Designing a nanobody against a DUF2849 protein from Enhygromyxa salina

The target is a DUF2849 domain-containing protein from Enhygromyxa salina, and the binder is a nanobody.

Target sequence: MKLWIITGSATESGAPIYLQTNNRWTHKLSAGHPIASEAERQSLLDAAKAQQRKVCDPYWIEVRRAELGHLAPVSLREKIRAEGPTISLVSTPFSSTTPASRPAAASA

Starting nanobody: QVQLVETGGGLVQPGGSLRLSCTASGFTIDDEAMTWYRQAPGKQRELVAVIGDDSSYTNYTDSVRGRFTISRDNTKNMVYLQMNSLKPEDTAVYYCNVALSDSWGQGTQVTVSS

Predicted structure:
């Protein structure tokens, strides 16, 4: 029943990114690759930590499948992080909006 | 074509050593984190070792830590796995890959048996 996804900050931009299959990263949490095994979760995290030029501070978060099968984070913090600023009453000092925020390298 | 080709497998007695090589073609490994996985008969493929893309970061699964060493030679576009103190439970097909890739080559068979 529990599902997870690997996330982190894009090294070039600081923007949230989410691991997909085949060495791809996406800015959309709902398009991430769900993980159902704790062993696989750990292996993918270990591999992501080695990609220091692509992702900074990778970690896993719990997700669930919403009604239409889309992935949604369990925690409110991660929902806000994935959707970007939604309730900032004061402009944030940072926004990770630079063009250097790119997906992971394309597959062959 | 992007390819990774594993070589260096074979039959070895317990306590022996082997060095696996992984040759990349069609791309350079310079900016890639690289991995070795293995798959024993009847088991799922498991991560064995990883080496980082821009640092001396390495990590190993617990069962091989202290016995196996991953290394890379970017000038030759190669990754290596030095396997020492081999045990029968290390018997598997070993695969090299770019970290987090799901595109697998044929691998190289390592058999540790008396």
């Amino acid at each position: 029943m529990k599902l997870w996804i690997i996330t982190g900050s894009a090294t070039e931009s600081g923007a949230p990114i989410y691991l997909q299959t085949n060495n791809r990263w996406t800015h959309k949490l709902s398009a991430g690759h769900p993980i159902a095994s704790e062993a696989e979760r750990q292996s993918l995290l270990d591999a992501a930590k080695a990609q220091q030029r692509k992702v900074c501070d990778p970690y896993w978060i719990e997700v669930r499948r919403a009604e239409l099968g889309h992935l949604a984070p369990v925690s409110l913090r991660e929902k806000i992080r994935a959707e970007g600023p939604t309730i900032s009453l004061v402009s944030t000092p940072f926004s990770s909006t630079t063009p250097a925020s790119r997906p992971a390298a394309a597959s062959a | 074509q992007v390819q990774l080709v594993e070589t260096g497998g074979g039959l070895v007695q317990p306590g022996g050593s082997l060095r696996l090589s992984c040759t990349a073609s069609g791309f350079t490994i310079d900016d890639e984190a690289m991995t070795w996985y293995r798959q024993a008969p009847g088991k799922q493929r498991e991560l064995v070792a990883v080496i980082g893309d821009d640092s001396s970061y390495t990590n190993y699964t617990d069962s091989v830590r202290g016995r196996f060493t991953i290394s890379r030679d970017n000038t030759k576009n190669m990754v290596y796995l030095q396997m020492n103190s081999l045990k029968p439970e290390d018997t598997a097909v070993y695969y090299c890959n770019v970290a987090l890739s799901d595109s697998w080559g044929q691998g190289t068979q390592v058999t540790v048996s008396s």

The target site combines a strand and loop from Leu19 to Asn23, nearby His33, a helical stretch from Glu40 to Ala50, and the polar loop from Gln51 to Lys54. Numbering runs sequentially along each chain, without an antibody scheme. Every structure and binding effect here is computed, and none is measured.

At the outset, CDR1 forms salt bridges with target Arg53 and Lys54, CDR2 lies against the end of the helix, and CDR3 reaches target Asn22 and Asn23. Each mutant is built on the best design so far, the incumbent, and compared with it.

1. With threonine in place of binder Ser101, the predicted verdict is strongly detrimental. This CDR3 serine hydrogen bonds to target Asn22, whereas the mutant cannot be placed reliably on the target. Threonine retains a hydroxyl, so its extra methyl group is the likely difficulty.

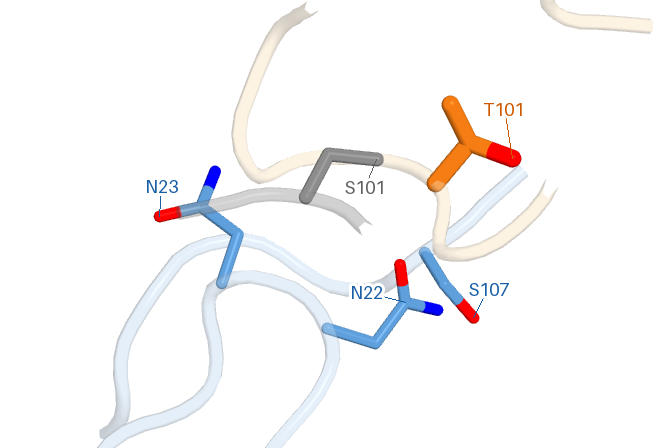
Threonine (orange) in place of Ser101 (gray), overlaid on the earlier pose, with target Asn22 and Asn23 (blue). Here and below, any dashes link polar atoms that lie close in one sampled model; the text follows the consensus of the predictions, so the two can differ.

2. The computed effect of arginine in place of binder Ala33, judged against the incumbent, is a large reduction in binding. The CDR1 alanine rests against target Ala50 and Gln51, and with arginine no convincing complex emerges. A long, charged side chain probably has no room so close to the helix.

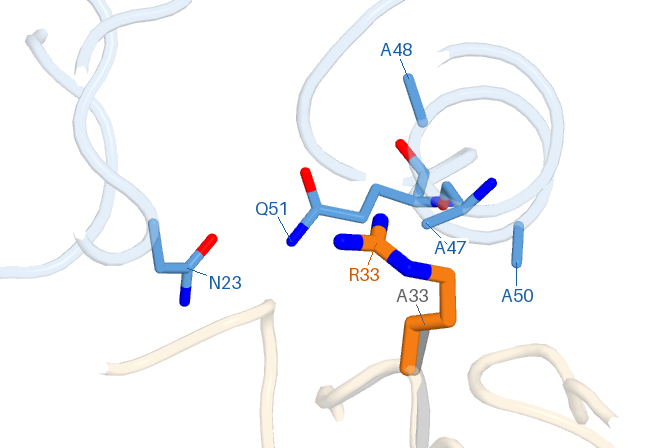
Arginine in place of Ala33, overlaid on the earlier pose beside target Asn23, Ala50 and Gln51.

3. The mutant with leucine in place of binder Ala33 looks like a big step backward in the prediction. Alanine's fit against target Ala50 and Gln51 gives way to an uncertain binding mode. Leucine is uncharged, which points toward size as the problem.

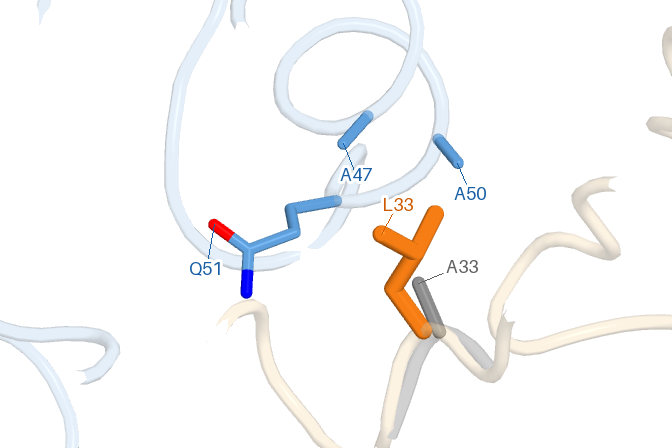
Leucine in place of Ala33, overlaid on the earlier pose beside target Ala47, Ala50 and Gln51.

4. The model suggests that tryptophan in place of binder Ala33 leaves affinity far lower than before. Again there is no dependable arrangement of the chains. An indole ring presumably cannot fit where a methyl group meets target Ala50 and Gln51.

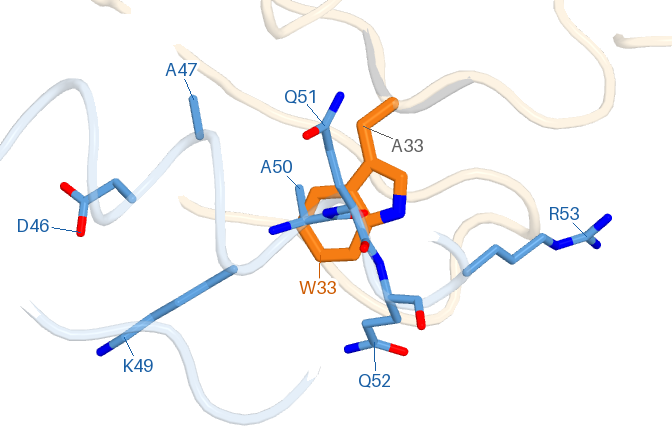
Tryptophan in place of Ala33, overlaid on the earlier pose near target Ala47, Ala50 and Gln51.

5. For leucine in place of binder Val98, the predicted verdict is strongly beneficial. The CDR3 valine only grazes target Asn23, while leucine packs against both Asn22 and Asn23, and the nanobody shifts. Binder Glu32 and the backbone of binder Ala33 gain hydrogen bonds to target Asn23, and binder Val50 meets target Ala50. In exchange, binder Asp53 loses its hydrogen bonds to the backbone of target Ala50 and Gln52 and its packing against target Gln51. Leucine's longer reach seems to seat the asparagine loop better, and this mutant becomes the incumbent.

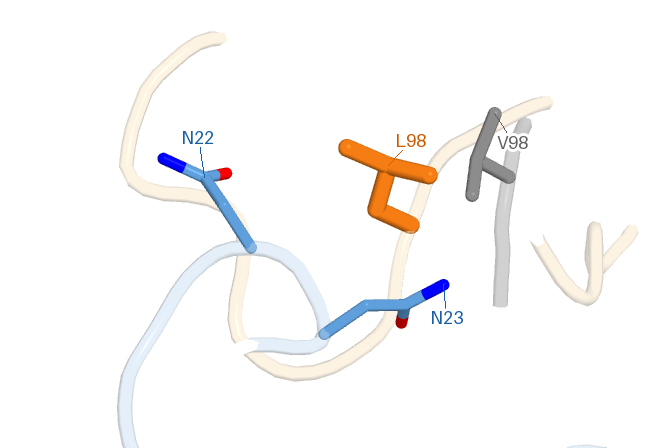
Leucine in place of Val98, with target Asn22 and Asn23.

6. The predicted effect of tryptophan in place of binder Gly52 is a large loss of binding. This CDR2 glycine just brushes target Ala50, and the mutant has no well-defined position on the target. Having no side chain here may be what lets CDR2 approach the helix.

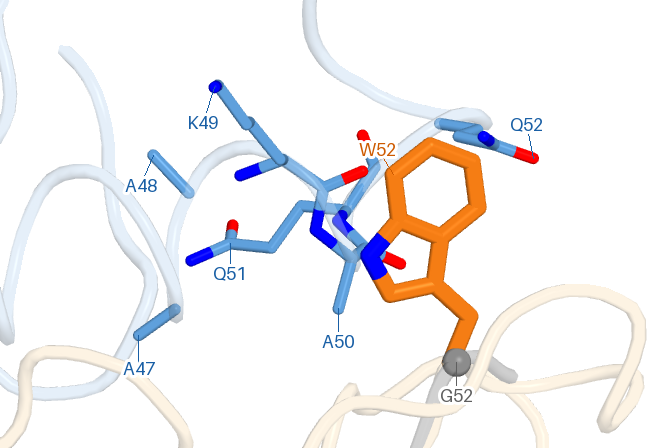
Tryptophan in place of Gly52, overlaid on the earlier pose beside target Ala47 through Gln52.

7. Isoleucine in place of binder Ala33 looks like a major setback in the model. The alanine now combines packing against target Ala50 and Gln51 with a backbone hydrogen bond to target Asn23. Isoleucine yields no trustworthy complex, plausibly because its branched bulk holds CDR1 away.

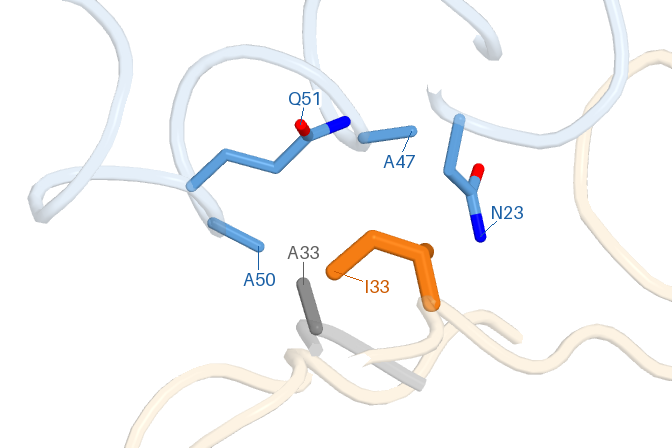
Isoleucine in place of Ala33, with target Asn23, Ala47, Ala50 and Gln51.

8. The model suggests that valine in place of binder Ser101 leaves affinity much lower. In the incumbent, serine makes only glancing contact with target Asn22, and valine does the same. The contacts do not explain the loss.

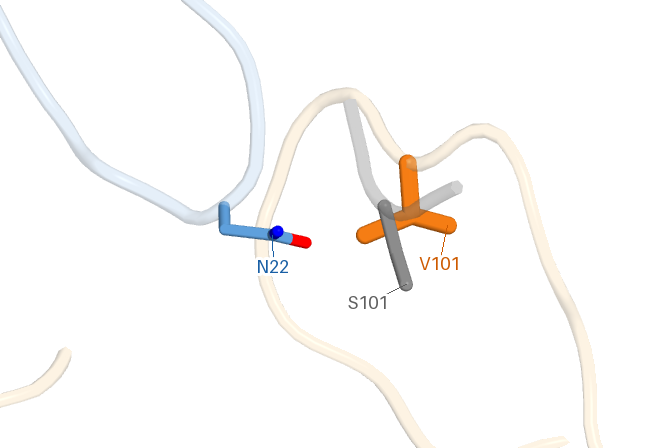
Valine in place of Ser101, with target Asn22.

9. With glycine in place of binder Leu98, the computed verdict is severely detrimental. The side chain that lies against target Asn22 and Asn23 is gone, and the docking becomes uncertain. Lost packing and a more flexible CDR3 backbone could both contribute.

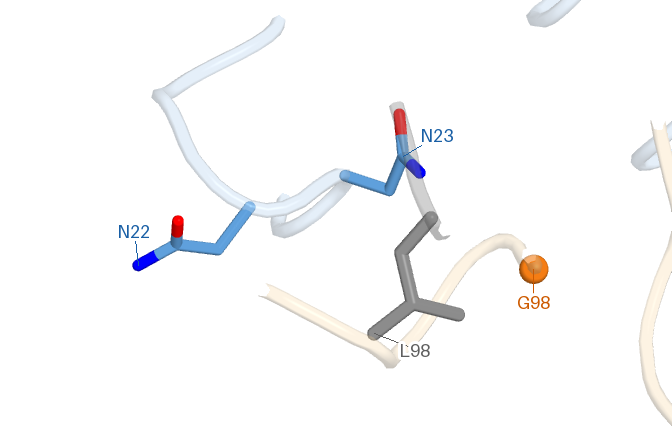
Glycine in place of Leu98, with target Asn22 and Asn23.

10. The effect of glutamine in place of binder Asp31 on predicted binding is neutral. The CDR1 aspartate forms a salt bridge with target Arg53, whereas glutamine merely skims target Arg53 and Lys54. That charge pair appears dispensable, as solvent-exposed ones often are. With no clear gain, the incumbent keeps Asp31.

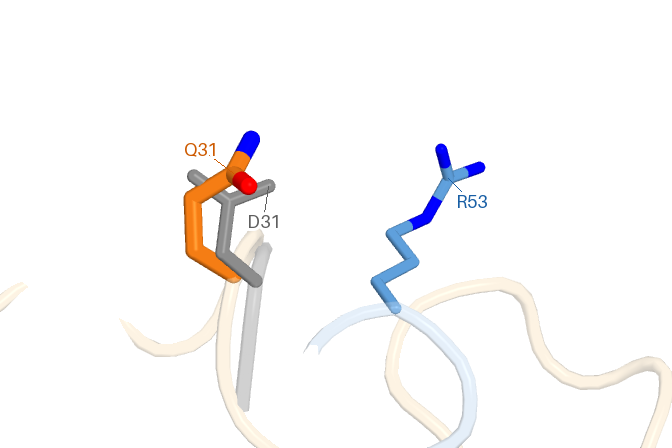
Glutamine in place of Asp31, with target Arg53.

11. Arginine in place of binder Gly52 looks, as modelled, like a long step backward. Where glycine scarcely reaches target Ala50, arginine packs against Ala50 and Gln52 and hydrogen bonds to the latter. However, binder Ala33 loses its packing with target Gln51, so accommodating the arginine may spoil the close fit next door.

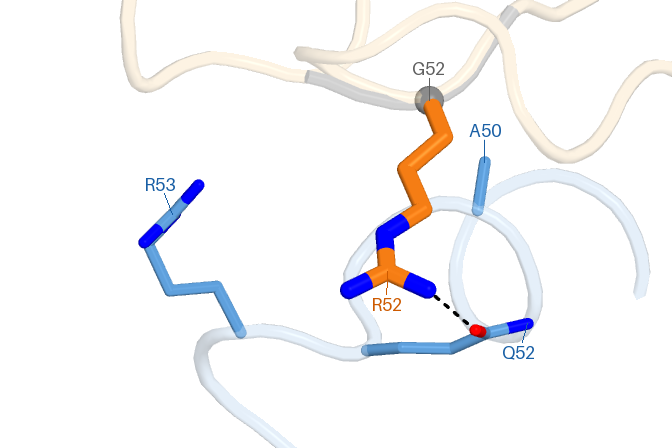
Arginine in place of Gly52, with target Ala50, Gln52 and Arg53.

12. Histidine in place of binder Ser101 leaves modelled affinity far below the incumbent's. The ring contacts target Asn22 more fully than serine does. Binder Asp53 trades its salt bridge with target Arg53 for packing against target Gln51 and hydrogen bonds to the target backbone at Ala50 and Arg53. These exchanges do not obviously explain the drop, although threonine, valine and histidine are all larger than serine, suggesting a size limit.

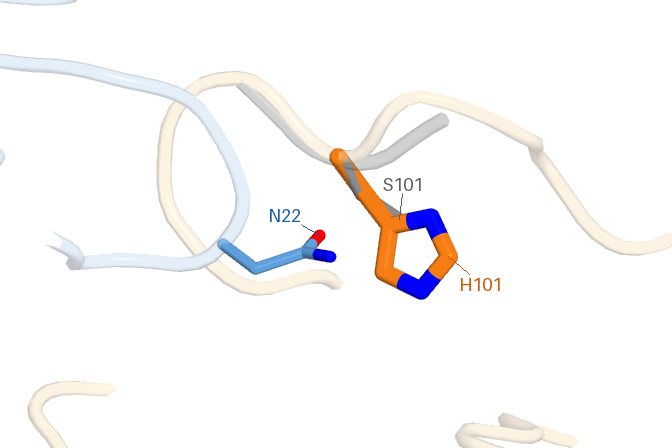
Histidine in place of Ser101, with target Asn22.

13. For tyrosine in place of binder Ala33, the predicted verdict is heavily detrimental. No credible interface replaces alanine's contacts with target Asn23, Ala50 and Gln51. The ring is probably too large, like the other side chains tried here.

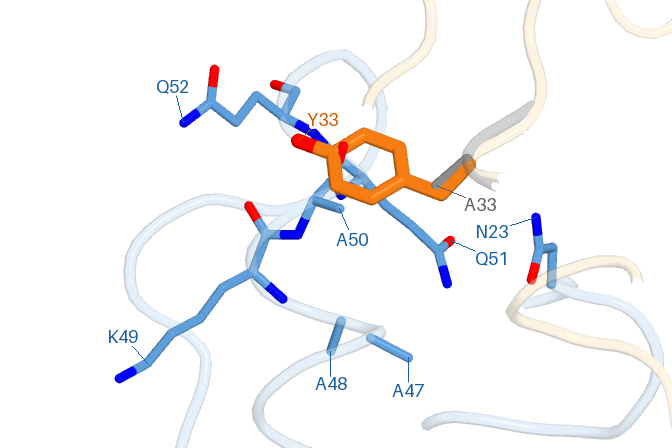
Tyrosine in place of Ala33, overlaid on the earlier pose near target Asn23, Ala50 and Gln51.

14. The computed effect of isoleucine in place of binder Leu98 is a steep reduction in binding. Packing against target Asn22 and Asn23 dwindles to a light touch on Asn23, and the nanobody moves. Binder Glu32 and Ala33 lose their hydrogen bonds to target Asn23, while binder Asp53 swaps its salt bridge for bonds to the target backbone. Isoleucine, like valine, branches at the beta carbon, a shape that seems to reach the loop poorly in this background.

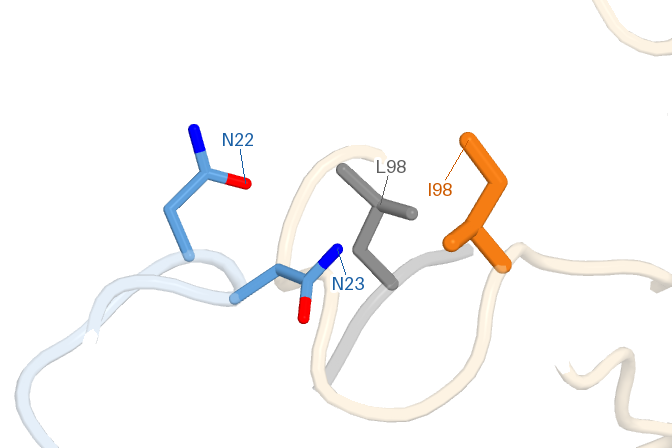
Isoleucine in place of Leu98, with target Asn22 and Asn23.

15. The mutant with valine in place of binder Asp54 and glutamine in place of binder Ala99 looks like an improvement in the prediction. In CDR2, Asp54 has no persistent contact, and valine only brushes target Gln52 and Arg53. In CDR3, glutamine keeps alanine's backbone hydrogen bonds to target Asn22 and Asn23. It also packs against target Leu19, Leu44 and Ala47 and hydrogen bonds to target Gln51 and the backbone of Leu44 and Ala48. Binder Leu47 now meets target Ala47, and binder Asp53 regains contacts with target Ala50 and Gln51 while losing its salt bridge. Glutamine's methylenes and amide tip appear well suited to this mixed surface, but neither substitution is tested alone. Both are carried forward.

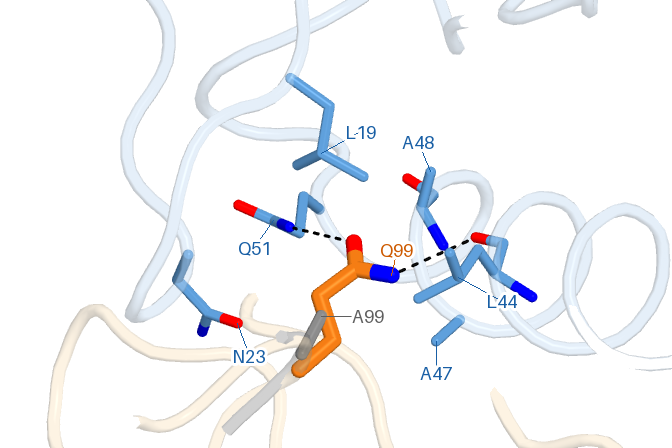
Glutamine in place of Ala99, with target Leu19, Asn23, Leu44, Ala47, Ala48 and Gln51.

16. The model suggests that lysine in place of binder Leu100, together with tyrosine in place of binder Asp102, leaves affinity far lower. Lysine keeps leucine's contacts with target His33 and Leu44 and adds a salt bridge to target Glu40, but loses target Leu19, Thr21 and the backbone pairing with Asn22. Tyrosine lies against target Thr21, giving up aspartate's hydrogen bonds to Asn22. Binder Gln99 also loses a backbone pairing with target Asn23, and binder Leu47 leaves target Ala47. The eroded hydrogen bond network probably outweighs the new charge pair, though the blame cannot be divided between the substitutions.

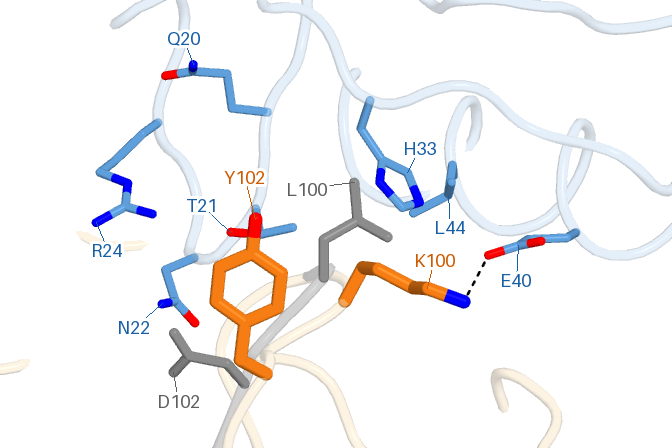
Lysine in place of Leu100 and tyrosine in place of Asp102, with target Thr21, Asn22, His33, Glu40 and Leu44.

17. With proline in place of binder Ala33, the computed verdict is sharply detrimental. Proline still fits against target Ala50 and Gln51, but the backbone hydrogen bond to target Asn23 disappears, probably because proline has no amide hydrogen. The nanobody repositions: binder Glu32 loses target Asn23 and Lys54, and binder Leu47 loses target Ser43, although binder Leu100 picks up target Ala47.

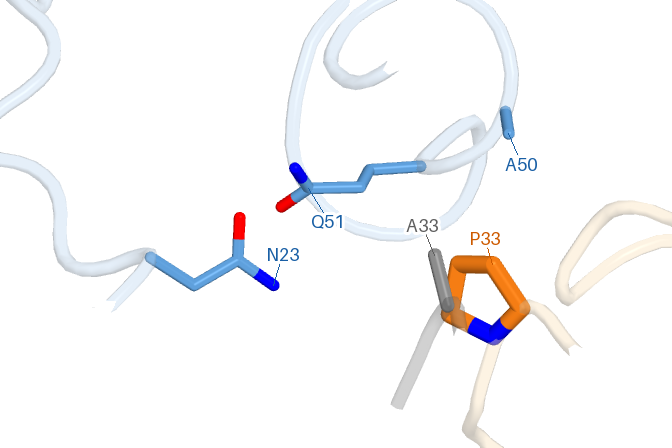
Proline in place of Ala33, with target Asn23, Ala50 and Gln51.

18. The predicted effect of isoleucine in place of binder Thr35 is an improvement in binding. Threonine, at the end of CDR1, hardly reaches target Ala47, whereas isoleucine packs against it. A larger, nonpolar side chain seems a better partner for that methyl group on the helix. This mutant becomes the incumbent.

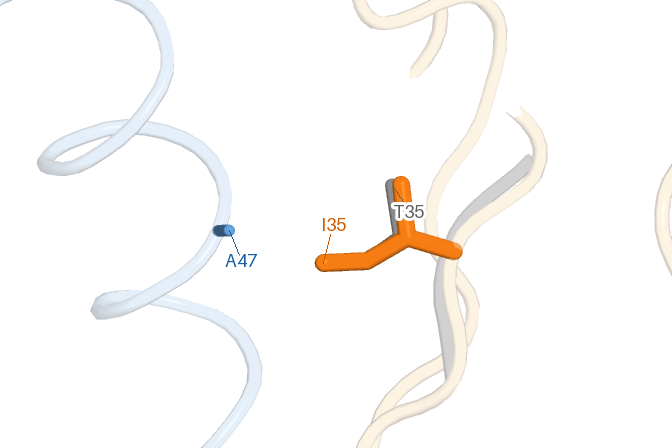
Isoleucine in place of Thr35, with target Ala47.

19. Valine in place of binder Leu98, restoring the starting residue, looks like a wash in the model. Valine now packs against target Asn22 and Asn23 as leucine does, and binder Gln99 picks up a hydrogen bond to the backbone of target Ala48. The intervening substitutions may hold the nanobody where the shorter side chain suffices. The incumbent keeps leucine.

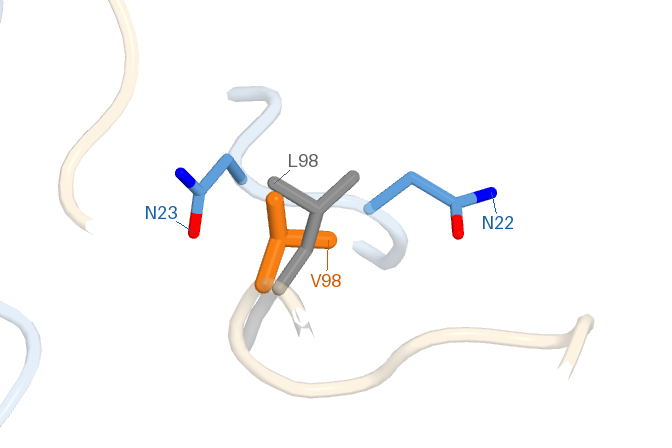
Valine in place of Leu98, with target Asn22 and Asn23.

The best design overall is mutant 18, which carries Ile35, Val54, Leu98 and Gln99. It is predicted to bind far better than the starting nanobody, and its interface is modelled with confidence.

Final nanobody: QVQLVETGGGLVQPGGSLRLSCTASGFTIDDEAMIWYRQAPGKQRELVAVIGDVSSYTNYTDSVRGRFTISRDNTKNMVYLQMNSLKPEDTAVYYCNLQLSDSWGQGTQVTVSS

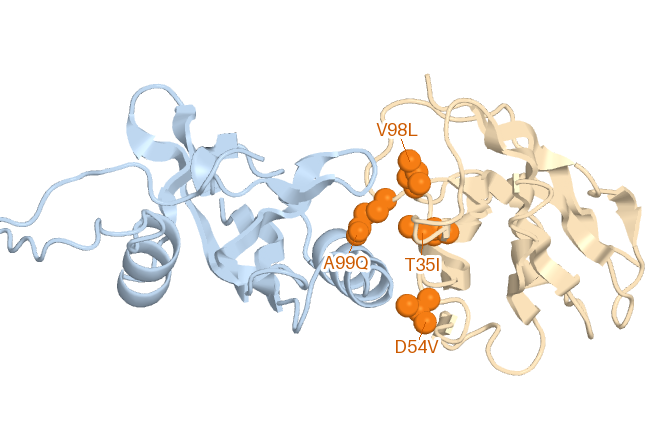
The whole final complex, with the target pale blue, the binder pale orange and the side chains that differ from the start as orange spheres.

The predictions favor a binder that grips the target's Asn22 and Asn23 loop while lying close against the helix. Binder residues 99 and 100 pair with that loop's backbone, and binder Glu32 and Ala33 add hydrogen bonds to target Asn23. Leucine is the safest choice at binder position 98, with valine comparable only once the later substitutions are present. Along the helix, the preferred design has nonpolar Ile35 and Leu100, plus Gln99, which both packs and hydrogen bonds, although its benefit is seen only together with Val54. Binder Asp53 and Tyr57 cover the helix end and the following loop, and binder Glu32 pairs with target Lys54.

The predictions also favor keeping binder Ala33, Gly52 and Ser101 small. They argue against proline at 33, glycine or isoleucine at 98, and the combination of Lys100 and Tyr102. Close fit and backbone hydrogen bonding appear to matter more than the salt bridges probed here, since losing the one at binder Asp31 makes little difference and gaining one to target Glu40 does not rescue a disrupted CDR3.